# A minibinder for the PH domain of Caenorhabditis elegans akt-2

A histidine sits in a loop of the PH domain of the Caenorhabditis elegans serine/threonine-protein kinase akt-2, offering a ring that can both stack against side chains and form hydrogen bonds. This domain was the target for an 81-residue minibinder, which was mutated one position at a time. All structures and binding outcomes described here were computed, and none was measured.

Target sequence: DIVIESWLHKKGEHIRNWRPRYFILFRDGTLLGFRSKPKEDQPLPEPLNNFMIRDAATVCLDKPRPNMFIVRCLQWTTVIERTFYADSADFRQMWIEAIQAVSS

Starting binder: SKVSSKLRKRILKAAEKIKKKAEKAFEALKKTSDKKKKARLEKMLRRQLKILERLKEEAKDDPELAEEVQKVIDILADGPN

This is the structural model for those sequences.
């Protein structure tokens, strides 16, 4: 059960370039990222990014790029932080609200 | 395949070597708080990514080979996770 899906740009963790990834957030808190949009009539391919959104905090930024947001959440025993930007402020807000909804 | 068997072997071997080097670097990056060591490892990863892009260009006429190189590019670009 998909809560939201769209393209986002994700910042790499060690090679800190922005990379377009197609993200799908499920109601159970699973967040998957893909190199291309999965085809609807096929099983999901192996994701490049696989997070569980739980106890997540979000922060909005508009520098160095507009429509940025940072997600901080617990993965197993480690708190991770991941940085994205959306195509518009409206899409950013939709993502933040969706993340907050699955986190609570 | 539009690349020779010899070139194909060389490209796959180079990509696998880079993959192993990157995996070791990610493990080291988890363990270090030393800013200089972190910077050196990240610079090395950026250099390896440039080599992978060149390998992908050499493989452009062999889509299966190019995809195998792309899988390694993705590991470096997103790693970890």
């Amino acid at each position: 059960d998909i809560v939201i899906e769209s393209w986002l740009h994700k910042k790499g963790e060690h090679i800190r370039n922005w990379r377009p990834r197609y993200f799908i957030l499920f109601r159970d808190g699973t967040l998957l990222g893909f190199r291309s949009k999965p085809k609807e009539d096929q099983p999901l391919p192996e994701p490049l990014n696989n997070f569980m959104i739980r106890d997540a905090a979000t922060v909005c930024l508009d520098k160095p790029r507009p429509n940025m947001f940072i997600v901080r959440c617990l993965q197993w025993t480690t708190v991770i932080e991941r940085t994205f930007y959306a195509d518009s402020a409206d899409f950013r807000q939709m993502w933040i609200e969706a993340i907050q909804a699955v986190s609570s | 395949s539009k690349v020779s068997s010899k070139l194909r072997k060389r490209i796959l071997k180079a990509a696998e070597k880079i993959k192993k080097k990157a995996e070791k670097a990610f493990e080291a990056l988890k363990k270090t708080s030393d800013k200089k060591k972190k910077a050196r490892l990240e610079k090395m990863l950026r250099r390896q990514l440039k080599i992978l892009e060149r390998l992908k260009e050499e493989a452009k006429d062999d889509p299966e080979l190019a995809e195998e190189v792309q899988k390694v590019i993705d590991i470096l670009a997103d790693g970890p996770n």

In the starting model, binder helices 1 and 2 met the target's histidine, H14, and helix 2 also covered its neighbor I15. Helix 3 ran past the target's R19, R21 and R35, while the binder's tail reached its N50, F51 and R82. Each variant was made from, and compared with, the best design so far.

## L to D at position 29

This mutation in helix 1 was predicted to be tolerated, with no clear gain, and was not kept. Like leucine, aspartate rested against the target's H14. Binder E42 lost its hydrogen bond to that histidine, but L45 gained contact with it, and R46 formed a hydrogen bond to the target's N17. These changes may have offset one another.

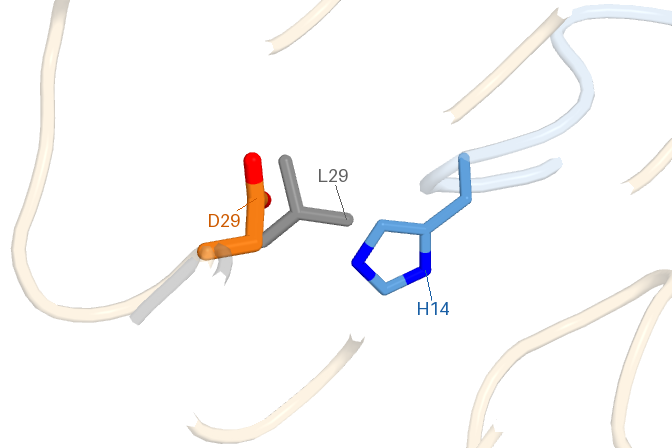
L to D at position 29 beside H14, with the old side chain in gray, the new one in orange and the target in blue. Each close-up shows one of several predicted models, with close polar atoms joined by dashes; the text goes by what most predictions agree on, which may be fewer bonds.

## N to D at position 81

The calculation strongly disfavored this mutation of the binder's last residue. Asparagine had hydrogen-bonded to the backbone of the target's N50, lain against F51 and used its own backbone to bond with R82. With aspartate, the complex could not be modelled reliably. The shapes are similar, so the missing amide donor or the added charge was probably responsible.

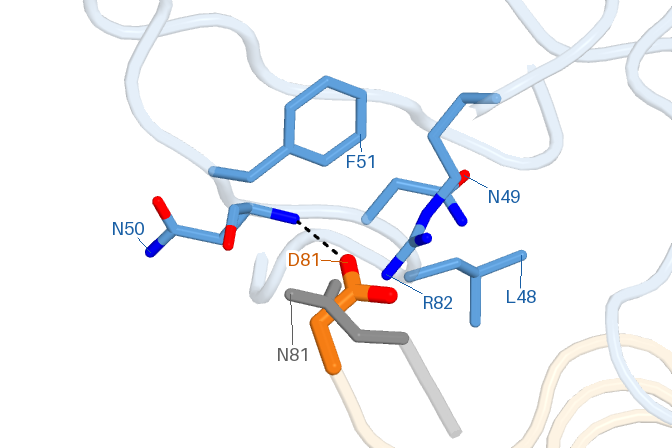
N to D at position 81, shown with the target's L48, N49, N50, F51 and R82.

## K to R at position 71

Arginine at this helix 3 position was predicted to be advantageous, and the variant became the best design so far. Lysine had made no consistent contact with the target, and arginine only grazed the target's R35. So faint a contact between like charges does not explain the gain.

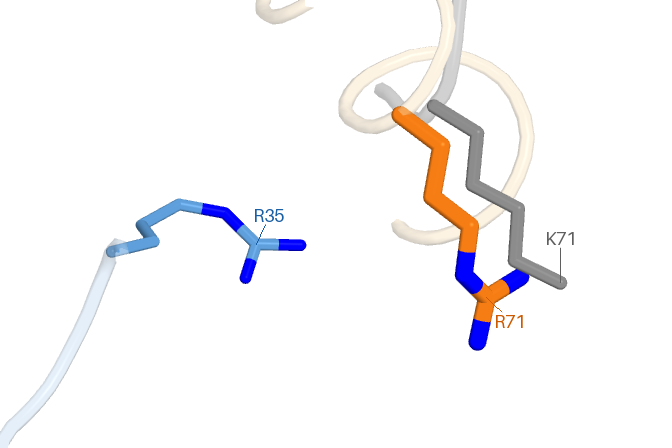
K to R at position 71 near the target's R35.

## L to V at position 76

Valine here in helix 3 was predicted to be severely damaging. Both side chains merely brushed the target's I15, but elsewhere binder E42 lost its hydrogen bond to H14 and binder N81 lost contact with F51. Valine is shorter and less suited to helices, so it may have disturbed the packing that positioned those residues.

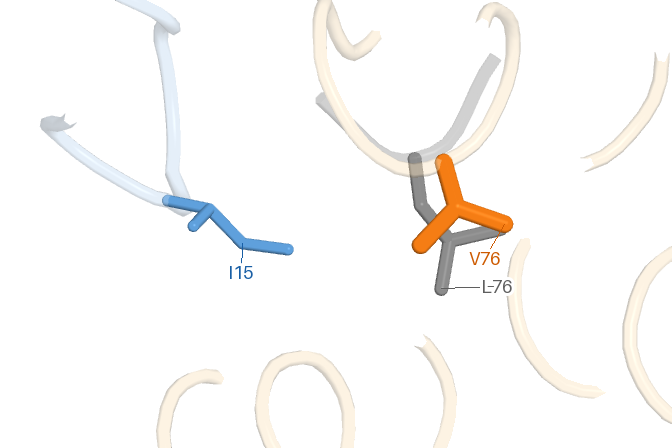
L to V at position 76 beside the target's I15.

## L to W at position 76

Tryptophan at the same position was also heavily disfavored by the calculation. Leucine's light contact with the target's I15 gave way to a model with no dependable binding arrangement. Since a smaller and a larger hydrophobic residue both fared badly, the position seemed to need leucine's particular shape.

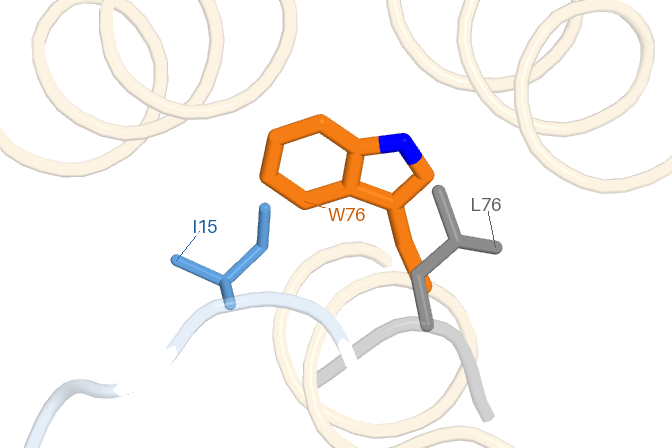
L to W at position 76, drawn with the target's I15.

## F to E at position 26

This helix 1 mutation was predicted to be highly damaging. Phenylalanine had leaned on the target's H14, and with glutamate the binder's placement became uncertain. A flexible, charged side chain presumably could not replace the broad nonpolar surface that an aromatic ring offers a histidine.

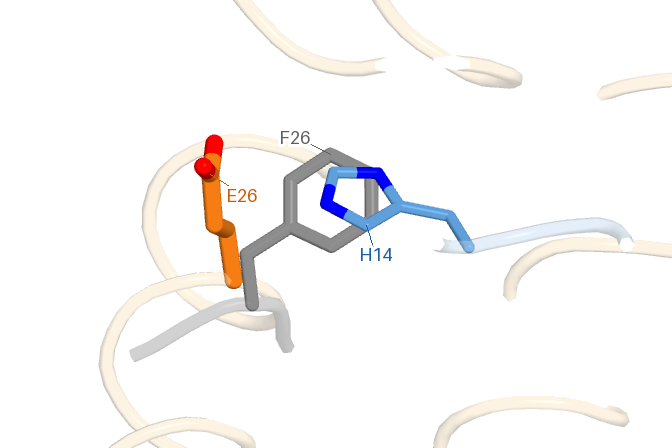
F to E at position 26 next to the target's H14.

## K to R at position 38

The calculation sharply disfavored this mutation in helix 2. Lysine had only skimmed the target's H14, yet the arginine variant gave no trustworthy complex. The charge was unchanged, and the slight original contact offers little explanation, although the broader guanidinium group may have been awkward near the histidine.

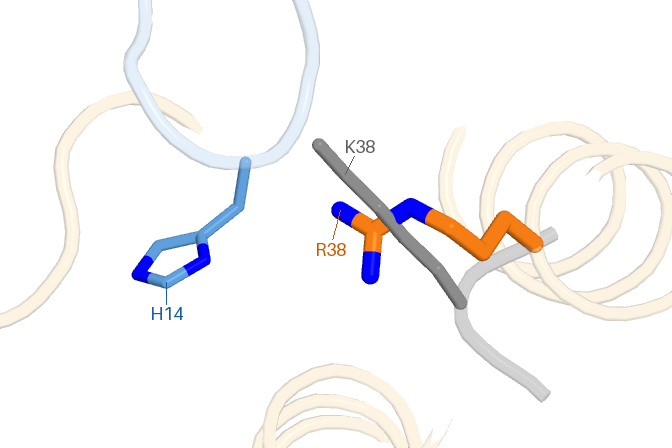
K to R at position 38 near the target's H14.

## G to R at position 79

Arginine in the binder's terminal loop was predicted to be very damaging. Glycine had lightly touched the target's E13 and H14, whereas the variant could not be placed with confidence. Glycine takes little room and permits unusual backbone angles, and either property could have mattered here.

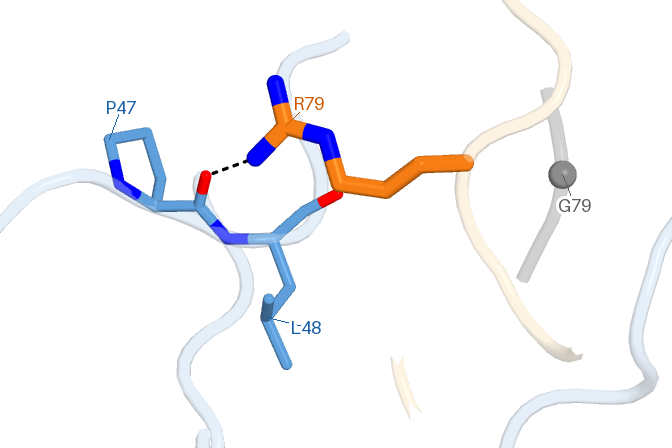
G to R at position 79, shown with the target's P47 and L48.

## N to D at position 81, with R71 present

Tried again on the design carrying R71, this mutation was once more strongly disfavored by the calculation. Asparagine's contacts with the target's N50, F51 and R82 again gave way to an unreliable model. The repeat supported the inference that a neutral amide suited this site better than a carboxylate.

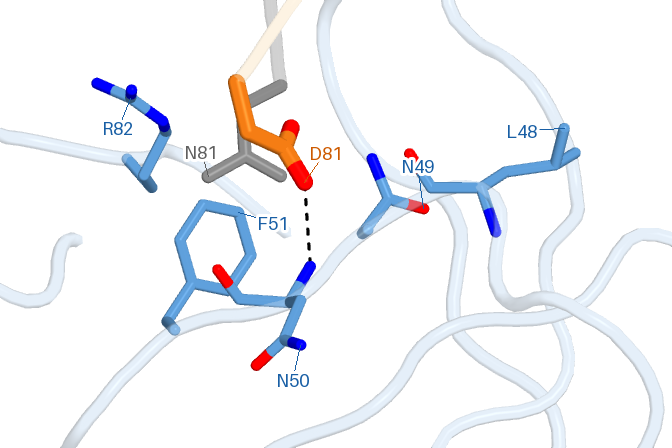
N to D at position 81 among the target's L48, N49, N50, F51 and R82.

## R to V at position 46

The calculation favored valine at this helix 2 position, and it joined R71 in the best design so far. Both the old and new side chains lay against the target's I15. A compact hydrocarbon is a natural partner for isoleucine, and removing a positive charge may also have helped against this arginine-rich site.

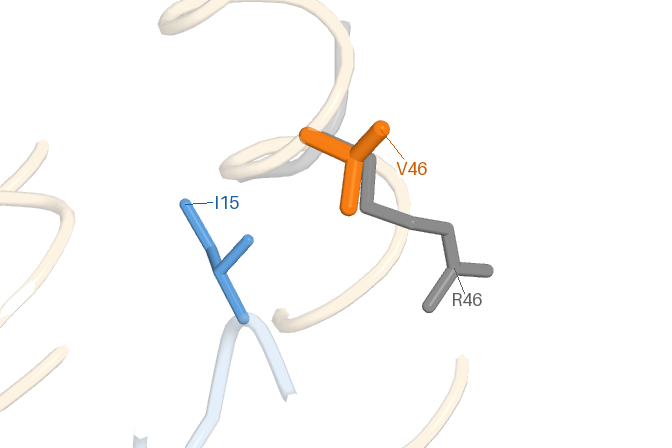
R to V at position 46 beside the target's I15.

## K to A at position 50

Alanine was predicted to be tolerated, leaving the design about level, and was not carried forward. Neither residue at this helix 2 position made lasting contact with the target. Removing a positive charge away from the interface therefore brought no evident benefit.

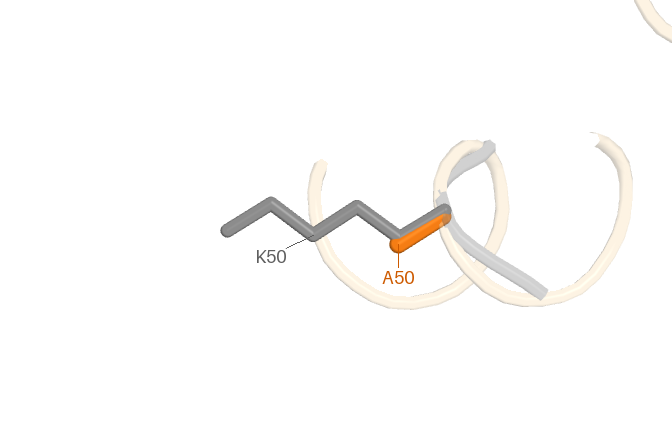
K to A at position 50, with no target residue close enough to be drawn.

## L to M at position 49

This helix 2 mutation was predicted to be advantageous, so the best design so far now carried V46, M49 and R71. Methionine kept leucine's contact with the target's I15 and found no new partner. Its longer, unbranched side chain may have fitted more closely around the isoleucine.

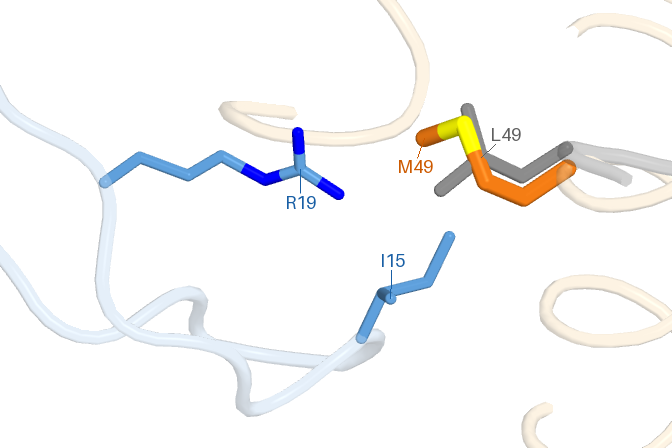
L to M at position 49, drawn with the target's I15 and R19.

## Q to D at position 70

Aspartate in this part of helix 3 was strongly disfavored by the calculation. Glutamine had rested against the target's R35, whereas aspartate formed salt bridges with both R19 and R35. Binder D74 also paired with R19, while binder R71 pressed against the like-charged R35.

Across the interface, binder F26 and L29 lost contact with the target's H14, and E42 lost its hydrogen bond to it. The new ion pairs may have drawn the binder out of register, costing more at the histidine than they returned.

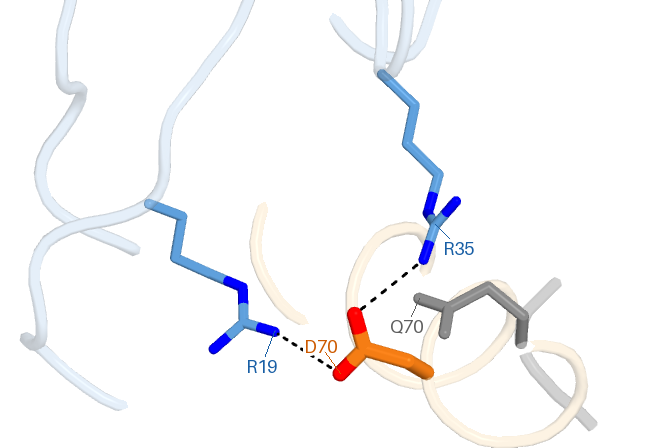
Q to D at position 70 near the target's R19 and R35.

## D to I at position 74

A large loss was predicted for this helix 3 mutation, making it clearly damaging. Aspartate had formed a salt bridge with the target's R35 and touched L48, but isoleucine yielded no credible complex. Although a hydrocarbon might suit L48, it could not balance the arginine's charge, which was probably the more important role.

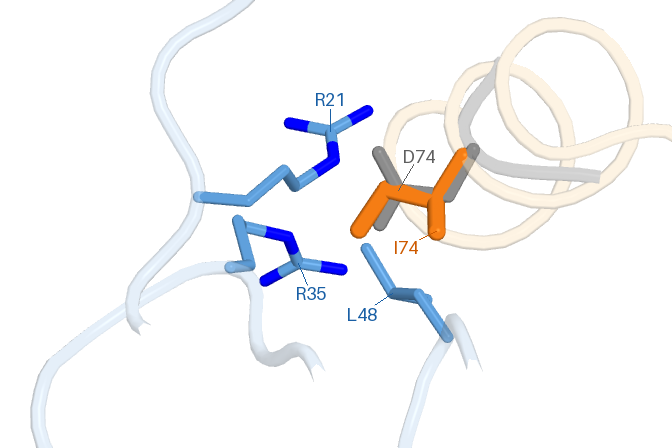
D to I at position 74, with the variant laid onto the earlier design's pose beside the target's R21, R35 and L48.

## D to H at position 78

The calculation disfavored histidine at this helix 3 position by a wide margin. Aspartate had made a salt bridge with the target's R21, a hydrogen bond with N49 and contact with L48. Histidine retained only the L48 contact, suggesting that the carboxylate's polar interactions were what made the position valuable.

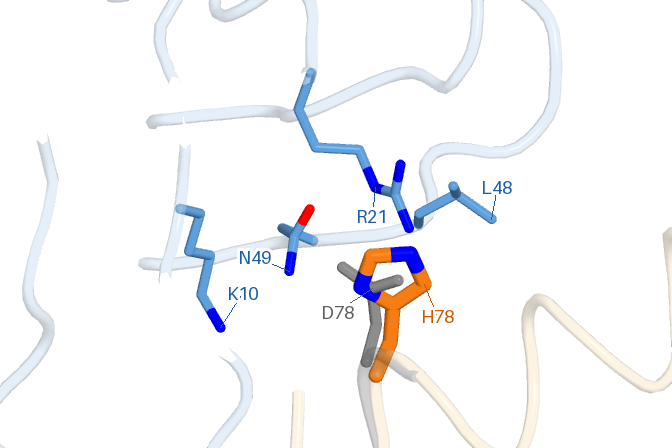
D to H at position 78 among the target's K10, R21, L48 and N49.

## E to M at position 42

Methionine here in helix 2 was predicted to be severely damaging. Glutamate had both lain against the target's H14 and hydrogen-bonded to it, and the variant had no well-defined position on the target. Methionine has a similar reach but is a poor hydrogen-bond acceptor, so the polar tip probably mattered.

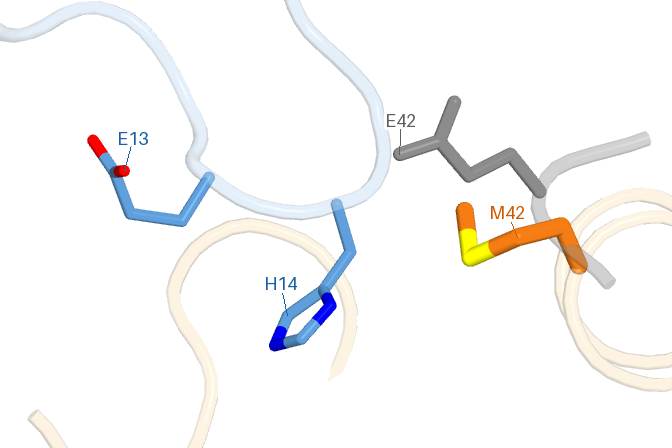
E to M at position 42, shown with the target's E13 and H14.

## G to L at position 79

Leucine in the terminal loop was heavily disfavored by the calculation. Like glycine, it only grazed the target's E13 and H14, but the surrounding interface shifted. Binder D74 settled against R35, the backbone of A77 hydrogen-bonded to R19, and P80 met E13. Meanwhile, binder F26 lost contact with H14, V46 with I15, and D78 with L48. With both arginine and leucine faring badly, glycine's small size or backbone freedom seemed more important than side-chain polarity.

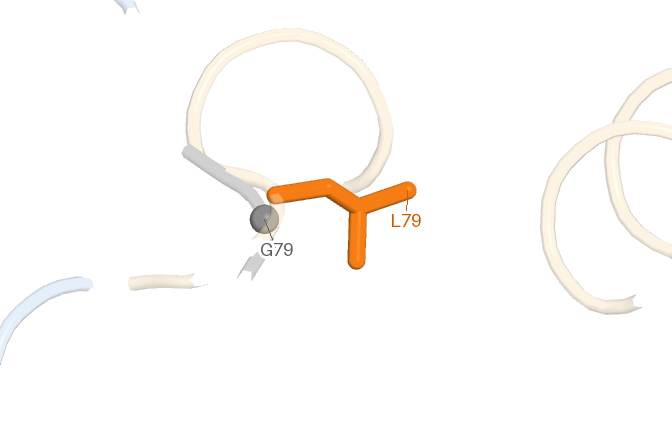
G to L at position 79, with no target residue near enough to be shown.

## The resulting design

The best design overall combined K to R at position 71, R to V at position 46 and L to M at position 49. The calculation favored it far above the starting binder, and its interface was modelled with confidence. The starting contacts persisted, with binder L76 now resting firmly against the target's I15 and D78 also touching L48.

Final binder: SKVSSKLRKRILKAAEKIKKKAEKAFEALKKTSDKKKKARLEKMLVRQMKILERLKEEAKDDPELAEEVQRVIDILADGPN

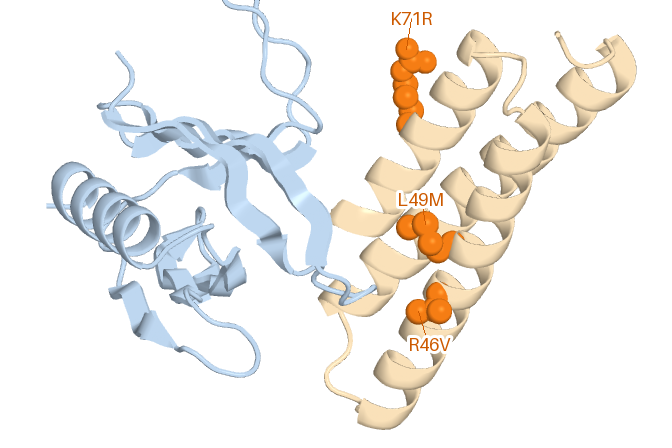
The final complex, with the target in pale blue, the binder in pale orange and the side chains that differ from the start as orange spheres.

## What this target wants from a binder

Around the target's H14, the predictions favored aromatic F26 and hydrogen-bonding E42, while position 29 accepted either leucine or aspartate. Around I15, they favored a well-fitted hydrophobic surface, supplied by binder L45, V46, M49 and L76.

Along helix 3, the predictions favored carboxylates at positions 74 and 78, paired with the target's R35 and R21. Binder E67 also paired with R35, although it was never varied. Neutral glutamine was preferred to aspartate at position 70, and arginine to lysine at position 71. The tail did best with glycine at position 79 and asparagine at position 81, the latter meeting the target's N50, F51 and R82.

The predictions argued against removing the polar anchors at positions 42, 74 and 78, or adding acids at positions 26, 70 and 81. They also discouraged treating lightly touching residues such as K38, L76 and G79 as free to change. Above all, they favored holding the target's H14, I15 and arginines together, since new contacts did not pay when the grip on that loop loosened.